The surface that the nanobody covers on the MrkH-like YcgR-like domain-containing protein of Klebsiella pneumoniae centers on a helix bearing both hydrophobic and charged side chains, flanked by strands and loops. All structures and changes in binding described here are computed, not measured.

Target sequence: MTEGTIKTSKYEIIAIFREELRKRTEIEIFFNNTSIITQLTRVDFAEFHIQTHRKIPSGHKIRFLLHSDSGKIEFNAALTKHDNSGVDKGIRYAFSLPECLQVVQRRRDPRFRLRHEHDFLLPRPP

Starting nanobody: QVQLVESGGGLVQAGGSLRLSCAASGYTSSIMMMGWFRQAPGKEREGVAAMFAGDDDGLYADSVKGRFTISRDKGKNTVYLQMDSLKPEDTATYYCAALVGKPLGRSYLHWGQGTQVTVSS

Modelled complex:
């Protein structure tokens, strides 16, 4: 089992989301007993955006999972707005930044042991 | 320990400009974000602009987009806020902040002492 870290700082959350936006990380969105996979398209001080052809329900928080290289990032967020700009590109949805998220570092396979042992193998200051 | 020193605040007429600077010193190797926040009397502190490690562009609050520009001096741990077309509602104490740590590890914000910006009509 991987251990989770709870993040409640707005600016840590933004930093994490901007890194995953830059990496084009897959984001899984759960609603109506199913899920879809897309990518973050925008992150700012108040909101993050995604785009999909699927209709996402409003009225309650939606559960999300970012499939980061370093582990899984779980959170819930409320839909604030949507529009159909670029009809052929689907619907653009904006969600409020979550108040917290859980970051679960995944267990490293042997090919990536150096990254976790990176904490071990980093040179200590003389 | 990180220390942040802000400068550049003052009194300016509406429509004028100011440039804030914030120099980080001490243990700066793990700065993930440097940015500017402001607080007016009776209001909550709000983000104004931020520059994140790995990004070439700044992030801005809607109220300042197109008027304020954040930049950094690569090779120095210094960020600047160019504030143009200032309005009386921009009056506030402006704080520099740095987010220090690792994205999936331990991190925390460090705050400067603040510098006053007052925009008169």
């Amino acid at each position: 089992m991987t251990e989770g870290t709870i993040k409640t700082s707005k600016y840590e959350i933004i930093a994490i989301f901007r890194e995953e936006l830059r990496k084009r990380t897959e984001i899984e969105i759960f609603f109506n007993n199913t899920s879809i996979i897309t990518q973050l398209t925008r992150v700012d001080f108040a909101e993050f955006h995604i785009q999909t052809h699927r209709k996402i329900p409003s009225g309650h928080k939606i559960r999300f999972l970012l499939h980061s290289d370093s582990g899984k990032i779980e959170f819930n967020a409320a839909l604030t707005k949507h529009d159909n700009s670029g009809v052929d590109k689907g619907i653009r949805y904006a969600f409020s930044l979550p108040e917290c998220l859980q970051v679960v570092q995944r267990r490293r396979d042997p090919r990536f042991r150096l990254r976790h042992e990176h904490d071990f193998l980093l040179p200590r200051p003389p | 320990q990180v220390q942040l020193v802000e400068s550049g605040g003052g009194l300016v007429q509406a429509g004028g400009s100011l440039r804030l600077s914030c120099a980080a010193s001490g243990y700066t190797s793990s700065i993930m974000m440097m940015g500017w926040f402001r607080q007016a009397p009776g209001k909550e502190r709000e983000g104004v602009a931020a520059m994140f490690a790995g990004d070439d562009d700044g992030l801005y609050a809607d109220s300042v987009k197109g008027r304020f520009t954040i930049s950094r001096d690569k090779g120095k741990n210094t960020v600047y806020l160019q504030m143009d077309s200032l309005k009386p509602e921009d009056t506030a104490t402006y704080y520099c902040a740095a987010l220090v740590g690792k994205p999936l590890g331990r991190s925390y914000l460090h705050w400067g002492q603040g510098t006053q910006v007052t925009v008169s009509s």

Numbering is sequential along each chain. Each variant is made from the baseline, the best design so far; mutated residues belong to the binder, and their contacts to the target.

The first variant pairs F52I with D55E in CDR2, where F52 rests against I14, A15 and R18, and D55 forms salt bridges with R18 and R22. The pair presumably makes the binder inferior to the baseline. The pose shifts and both residues keep only R18, suggesting a poorer fit along the helix.

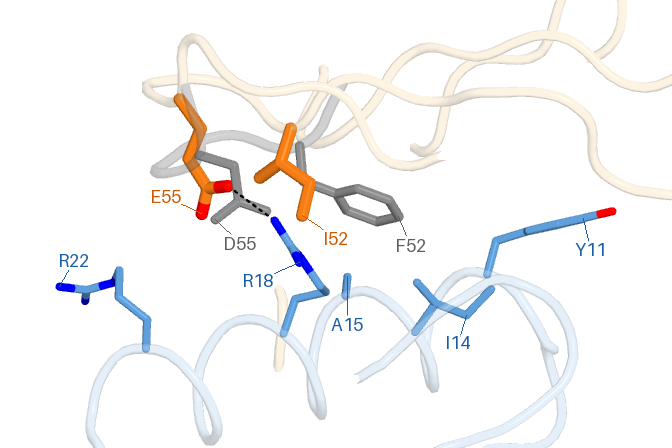
F52I and D55E (old side chains gray, new orange) beside target I14, A15, R18 and R22 (blue). Throughout, dashed lines are the polar contacts of just the one model drawn; the discussion ignores those that don't recur across predictions.

A50V enlarges a CDR2 residue lying against F45, while K102Q alters a CDR3 residue with no lasting contact. With both in place, the target is predicted to be engaged better, and both are carried forward. V50 still meets F45 in a shifted pose; fuller packing may help, but neither mutation is tested alone.

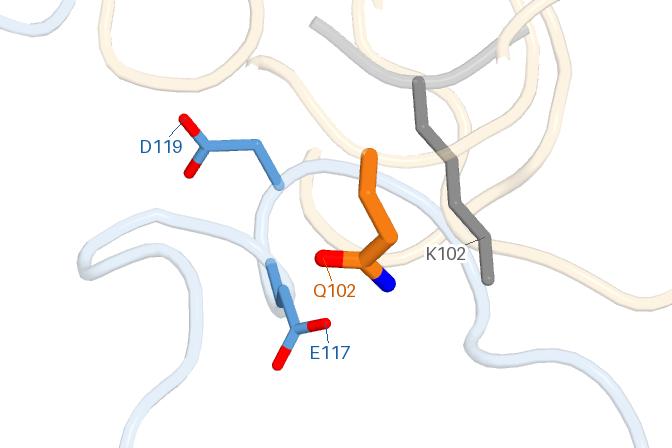
K102Q near target E117 and D119.

Next come L59I, P103L, L104F and Y108S. In CDR2, L59 touches D44 and F45; in CDR3, P103 grazes K7 and I16, L104 contacts I16 and I73 with a backbone hydrogen bond to R106, and Y108 has no steady partner. The set is computed to be favorable for binding and joins the baseline. I59 adds R18, L103 covers A15, I16 and E19, and F104 spans I16, S70, I73 and V103, probably burying more nonpolar surface.

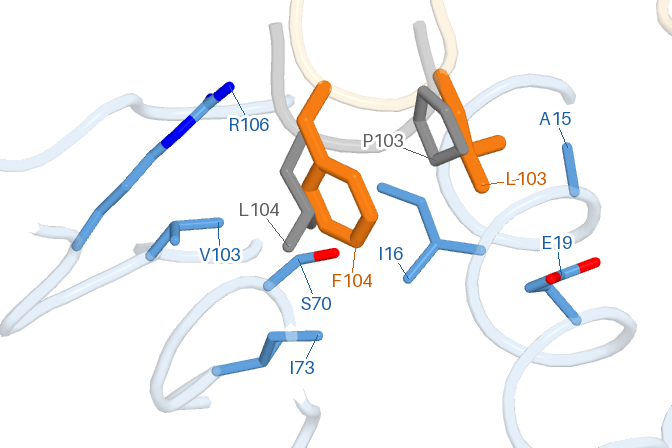
L104F and P103L among target A15, I16, E19, S70, I73 and V103.

I59L and F104I alter the residues on the R18–D44–F45 patch and the site around I73. This variant looks like a worse binder than the baseline in the model. L59 loses R18 and I104 retains only V103, so thinner packing at either site could be responsible.

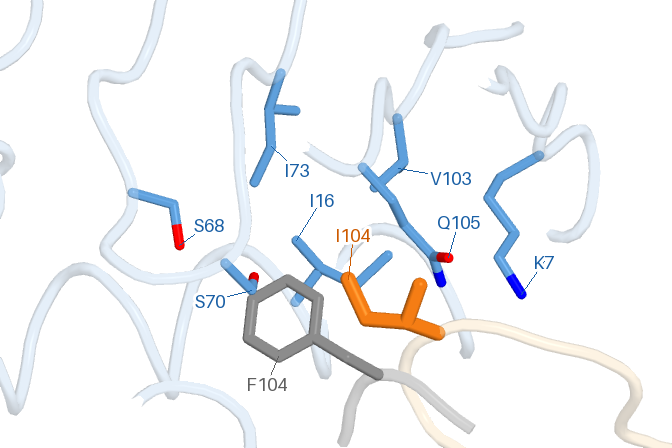
F104I with target I16, S70, I73 and V103.

F52W, I59K, G105S and S107N change both residues packed around R18, a glycine with a backbone hydrogen bond to K7, and a serine hydrogen-bonded to E12. The predicted hold on the target is far looser. No reliable pose emerges, although crowding by tryptophan or repulsion between lysine and target R18 is plausible.

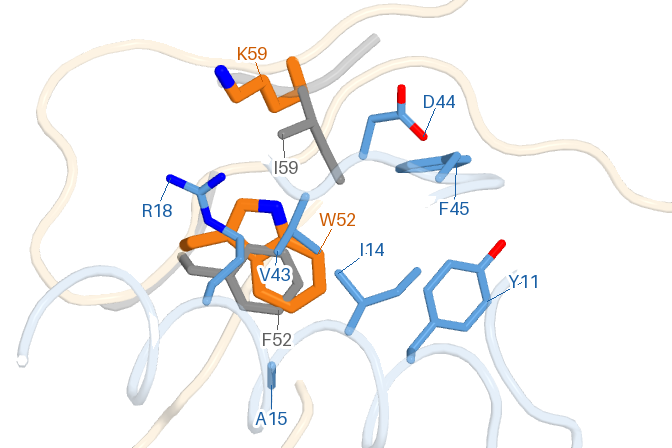
F52W and I59K with target I14, A15, R18, D44 and F45.

G54S replaces a CDR2 glycine that brushes R22, and F104L removes the ring from I16, S70, I73 and V103. Together they presumably leave the binder on par with the baseline, which is retained. S54 hydrogen-bonds to E19 and leans on R22, while L104 keeps I16 and V103, and binder D55 loses its R22 salt bridge. Gains and losses may cancel.

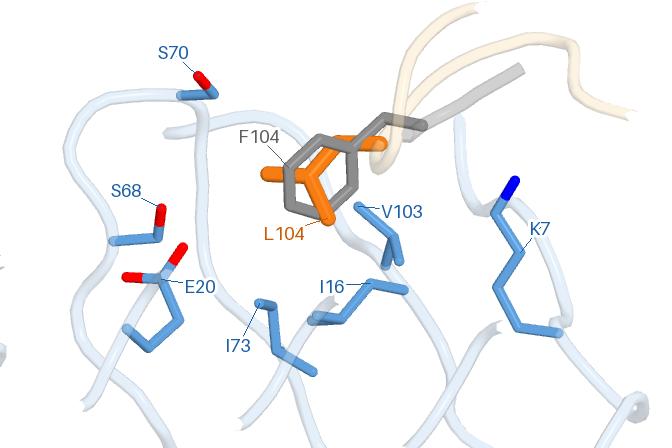
F104L beside target I16, S70, I73 and V103.

F52W, I59A, L99I and S107K alter the two residues packed around R18 and two CDR3 residues against E12. With these in place, the target is expected to be engaged far worse. The pose is too uncertain to supply an explanation, though F52W is shared with the earlier variant that could not be placed.

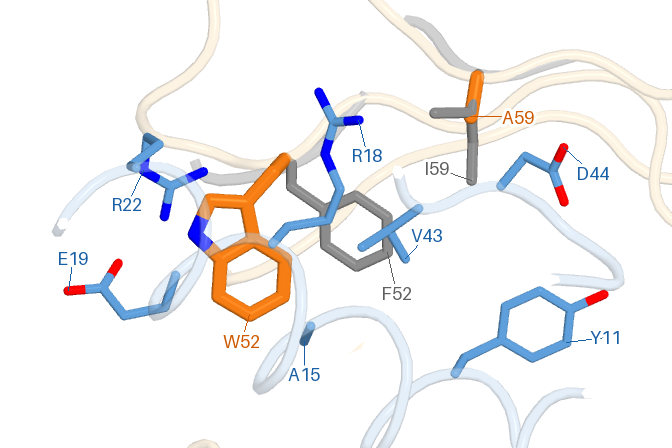
F52W and I59A, laid onto the earlier design's pose, near target A15, R18 and D44.

S29A, at a CDR1 position without steady contact, accompanies I59D, L99M and F104I, at positions facing the F45 patch, E12 and the I73 site, respectively. The combination is predicted to be strongly unfavorable for binding. Again no dependable pose results; an aspartate near target D44 is one possible liability.

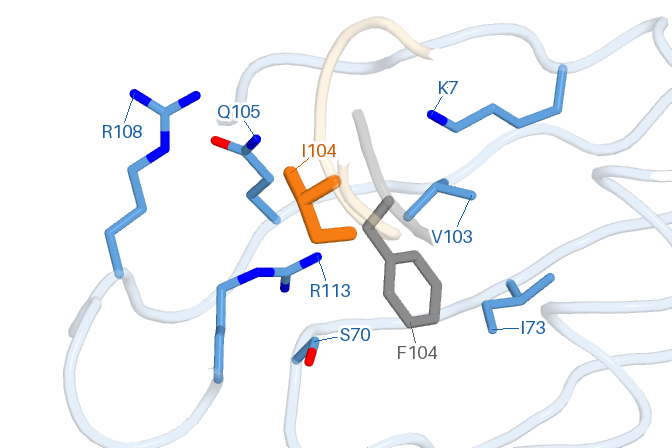
F104I with target S70, I73, V103 and Q105.

M32L alone changes a CDR1 residue that makes no persistent contact. The variant looks like a better binder in the model and becomes the baseline. L32 has no steady partner either, and binder A61 loses its contact with F45, so the contacts do not explain the gain.

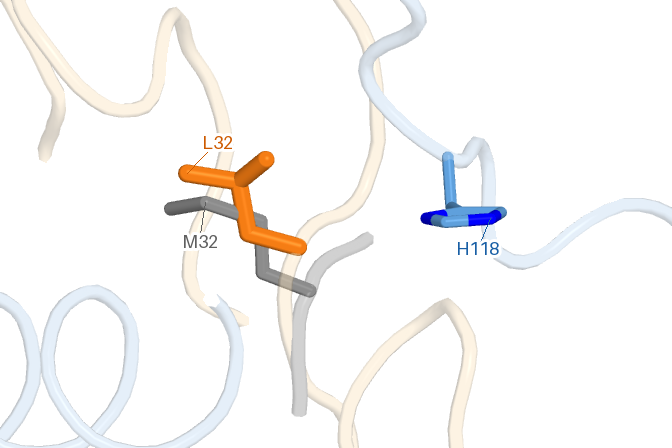
M32L near target H118.

G54S, at the glycine skimming R22 and H118, is now paired with I59L, at the isoleucine on R18, D44 and F45. The computed hold is looser. S54 again bonds to E19, but L59 loses R18, and target R22 loses its hydrogen bond with binder A53 and salt bridge with binder D55. That bridge disappears in both G54S variants, suggesting that serine disturbs it.

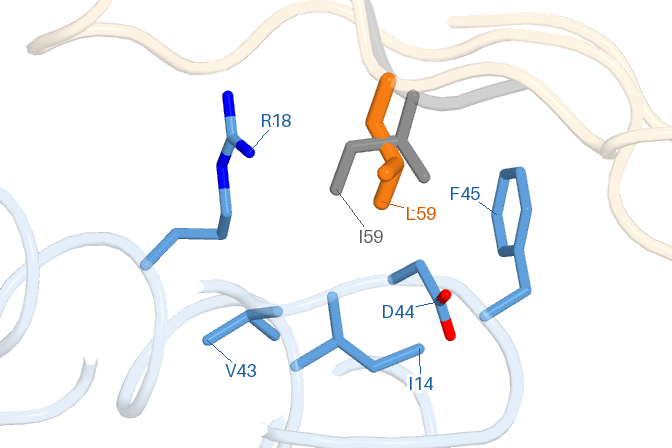
I59L beside target R18, D44 and F45.

F52L by itself removes the ring lying on I14, A15 and R18. It presumably makes the binder inferior to the baseline. Leucine misses I14 and the pose shifts, implying that a smaller aliphatic group covers this helical face less well than a flat ring.

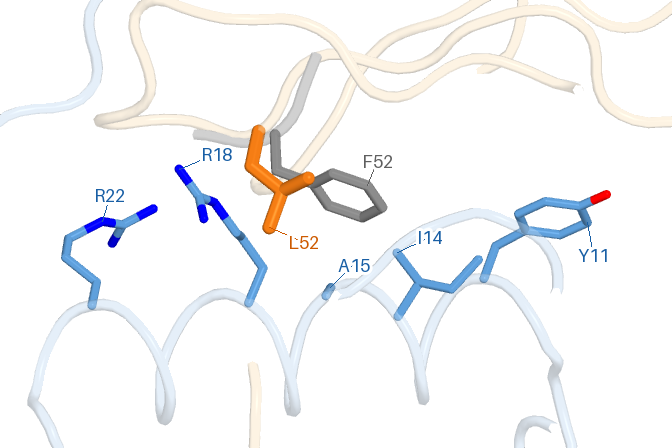
F52L against target I14, A15 and R18.

L103P restores the original proline where leucine covers A15, I16 and E19. With proline in place, the target is predicted to be engaged far worse. P103 only skims K7, I16 and H116, the pose shifts, and binder I31 and M34 leave target F120. This isolated reversal supports a major role for leucine, probably through packing on the helix, although proline may also constrain the loop.

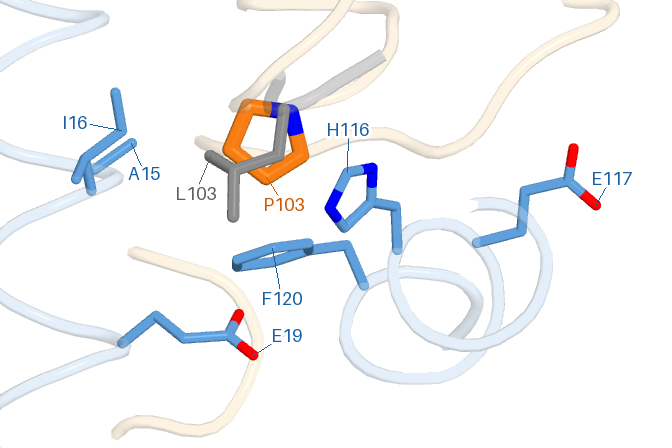
L103P with target A15, I16, E19 and H116.

S30Y and Q102N replace a CDR1 serine without a stable partner and a glutamine that grazes E117. The pair is computed to be unfavorable for binding. Y30 reaches F120 and R124, but binder M34, D55 and S107 lose packing against F120, R22 and E12, respectively, which may outweigh the addition.

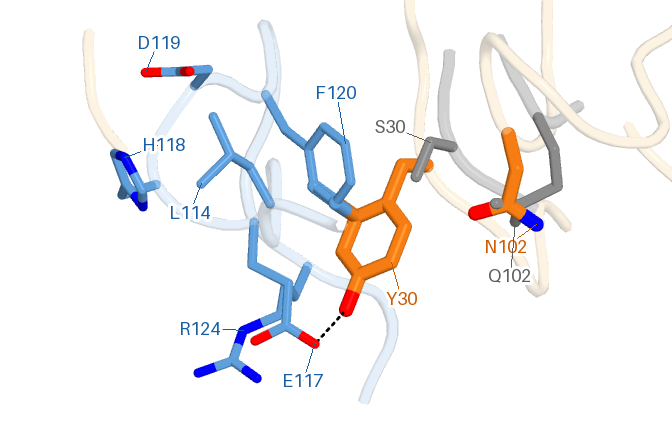
S30Y and Q102N near target E117, F120 and R124.

S107R replaces the serine that touches and hydrogen-bonds to E12. In the model, this looks like a far worse binder than the baseline. Arginine forms a salt bridge with E12, yet binder M33 loses Y11 and binder G105 loses its bond to K7. Its bulk probably disrupts neighboring contacts worth more than the charge pair.

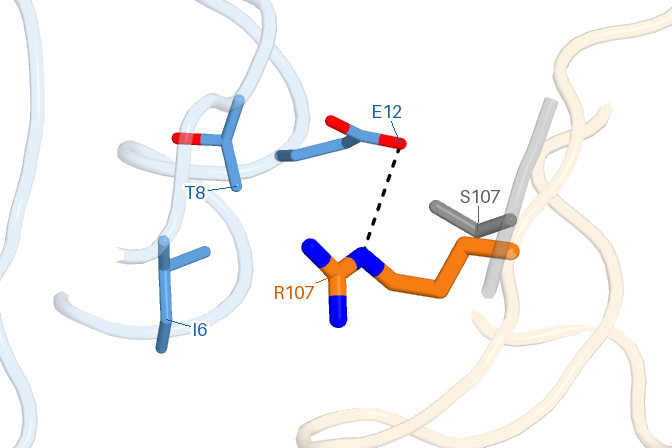
S107R beside target I6, T8 and E12.

S30Y returns with I31L, D55V and I59M, where I31 rests on F120, D55 pairs with R18 and R22, and I59 occupies the F45 patch. The expected hold is far looser. The pose shifts; M59 adds I14, but Y30 finds no steady partner, L31 merely brushes L122, and V55 cannot form salt bridges. Losing those bridges is a likely contributor, though it is not isolated.

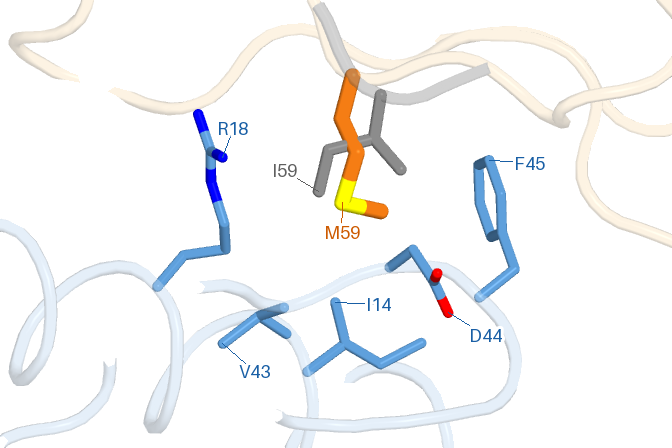
I59M with target I14, R18, D44 and F45.

M34R and L103H put polar side chains where CDR1 methionine meets F120 and leucine meets A15, I16 and E19. They presumably leave the binder inferior to the baseline. R34 has no lasting contact, and H103 gains a hydrogen bond to E19 but gives up I16, apparently a poor exchange for hydrophobic packing.

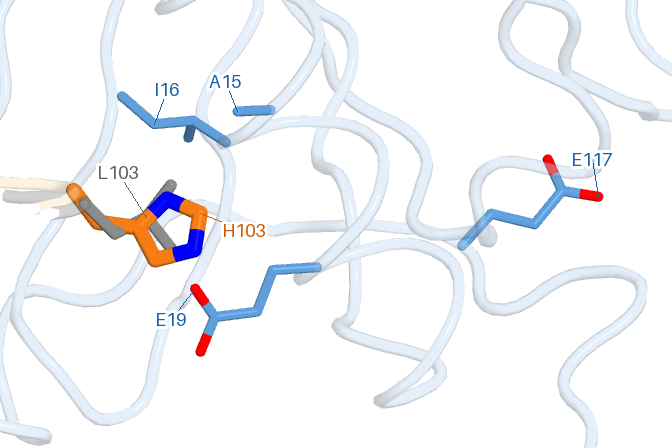
L103H beside target A15, I16 and E19.

S30G, at the uninvolved serine, is combined with F52L, at the ring on I14, A15 and R18. With both in place, the target is predicted to be engaged far worse. L52 again misses I14; in the shifted pose, binder I31 and M34 lose F120, and binder A53 loses its bond to R22. The drop exceeds that of F52L alone, perhaps because glycine loosens CDR1.

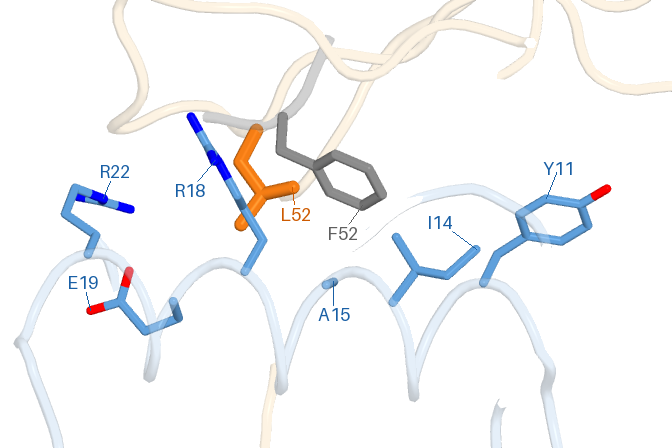
F52L with target I14, A15, R18 and R22.

The best design overall carries M32L, A50V, L59I, K102Q, P103L, L104F and Y108S. It is predicted to bind far better than the starting nanobody, with a confidently modelled interface.

Final sequence: QVQLVESGGGLVQAGGSLRLSCAASGYTSSILMMGWFRQAPGKEREGVAVMFAGDDDGIYADSVKGRFTISRDKGKNTVYLQMDSLKPEDTATYYCAALVGQLFGRSSLHWGQGTQVTVSS

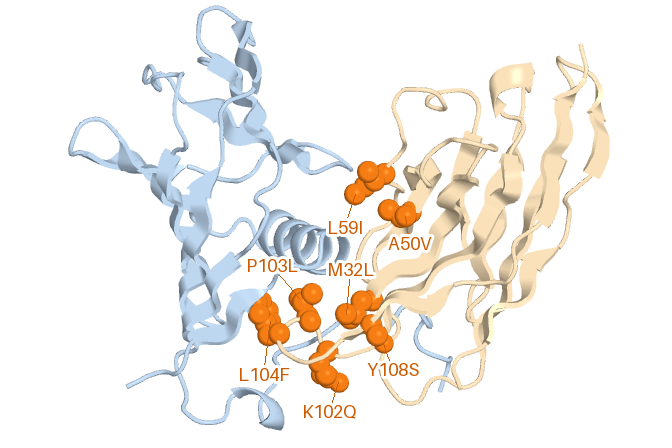
The final complex, with the target pale blue, the binder pale orange and side chains that differ from the start as orange spheres.

The predictions favor hydrophobic cover for the target helix, most clearly from binder F52 and L103, each supported by a single mutation. Around them, the favored design places V50 and I59 against target F45, M33 and F37 against target Y11, and I31 and M34 against target F120. Binder F104 fills the site around target I73, although leucine performs comparably alongside G54S. Leucine is preferred to methionine at binder position 32 without any steady contact. The favored polar partners are binder D55 for target R18 and R22, and the small S107 for target E12, supported by backbone hydrogen bonds at binder A53 and G105. The predictions argue against shrinking F52, placing proline at 103 or placing arginine at 107. Less directly, since other mutations accompany them, they disfavor tryptophan at 52, charge at 34 or 59, isoleucine at 104 and replacement of D55. A new hydrogen bond or salt bridge is not expected to help if established contacts are lost in making it.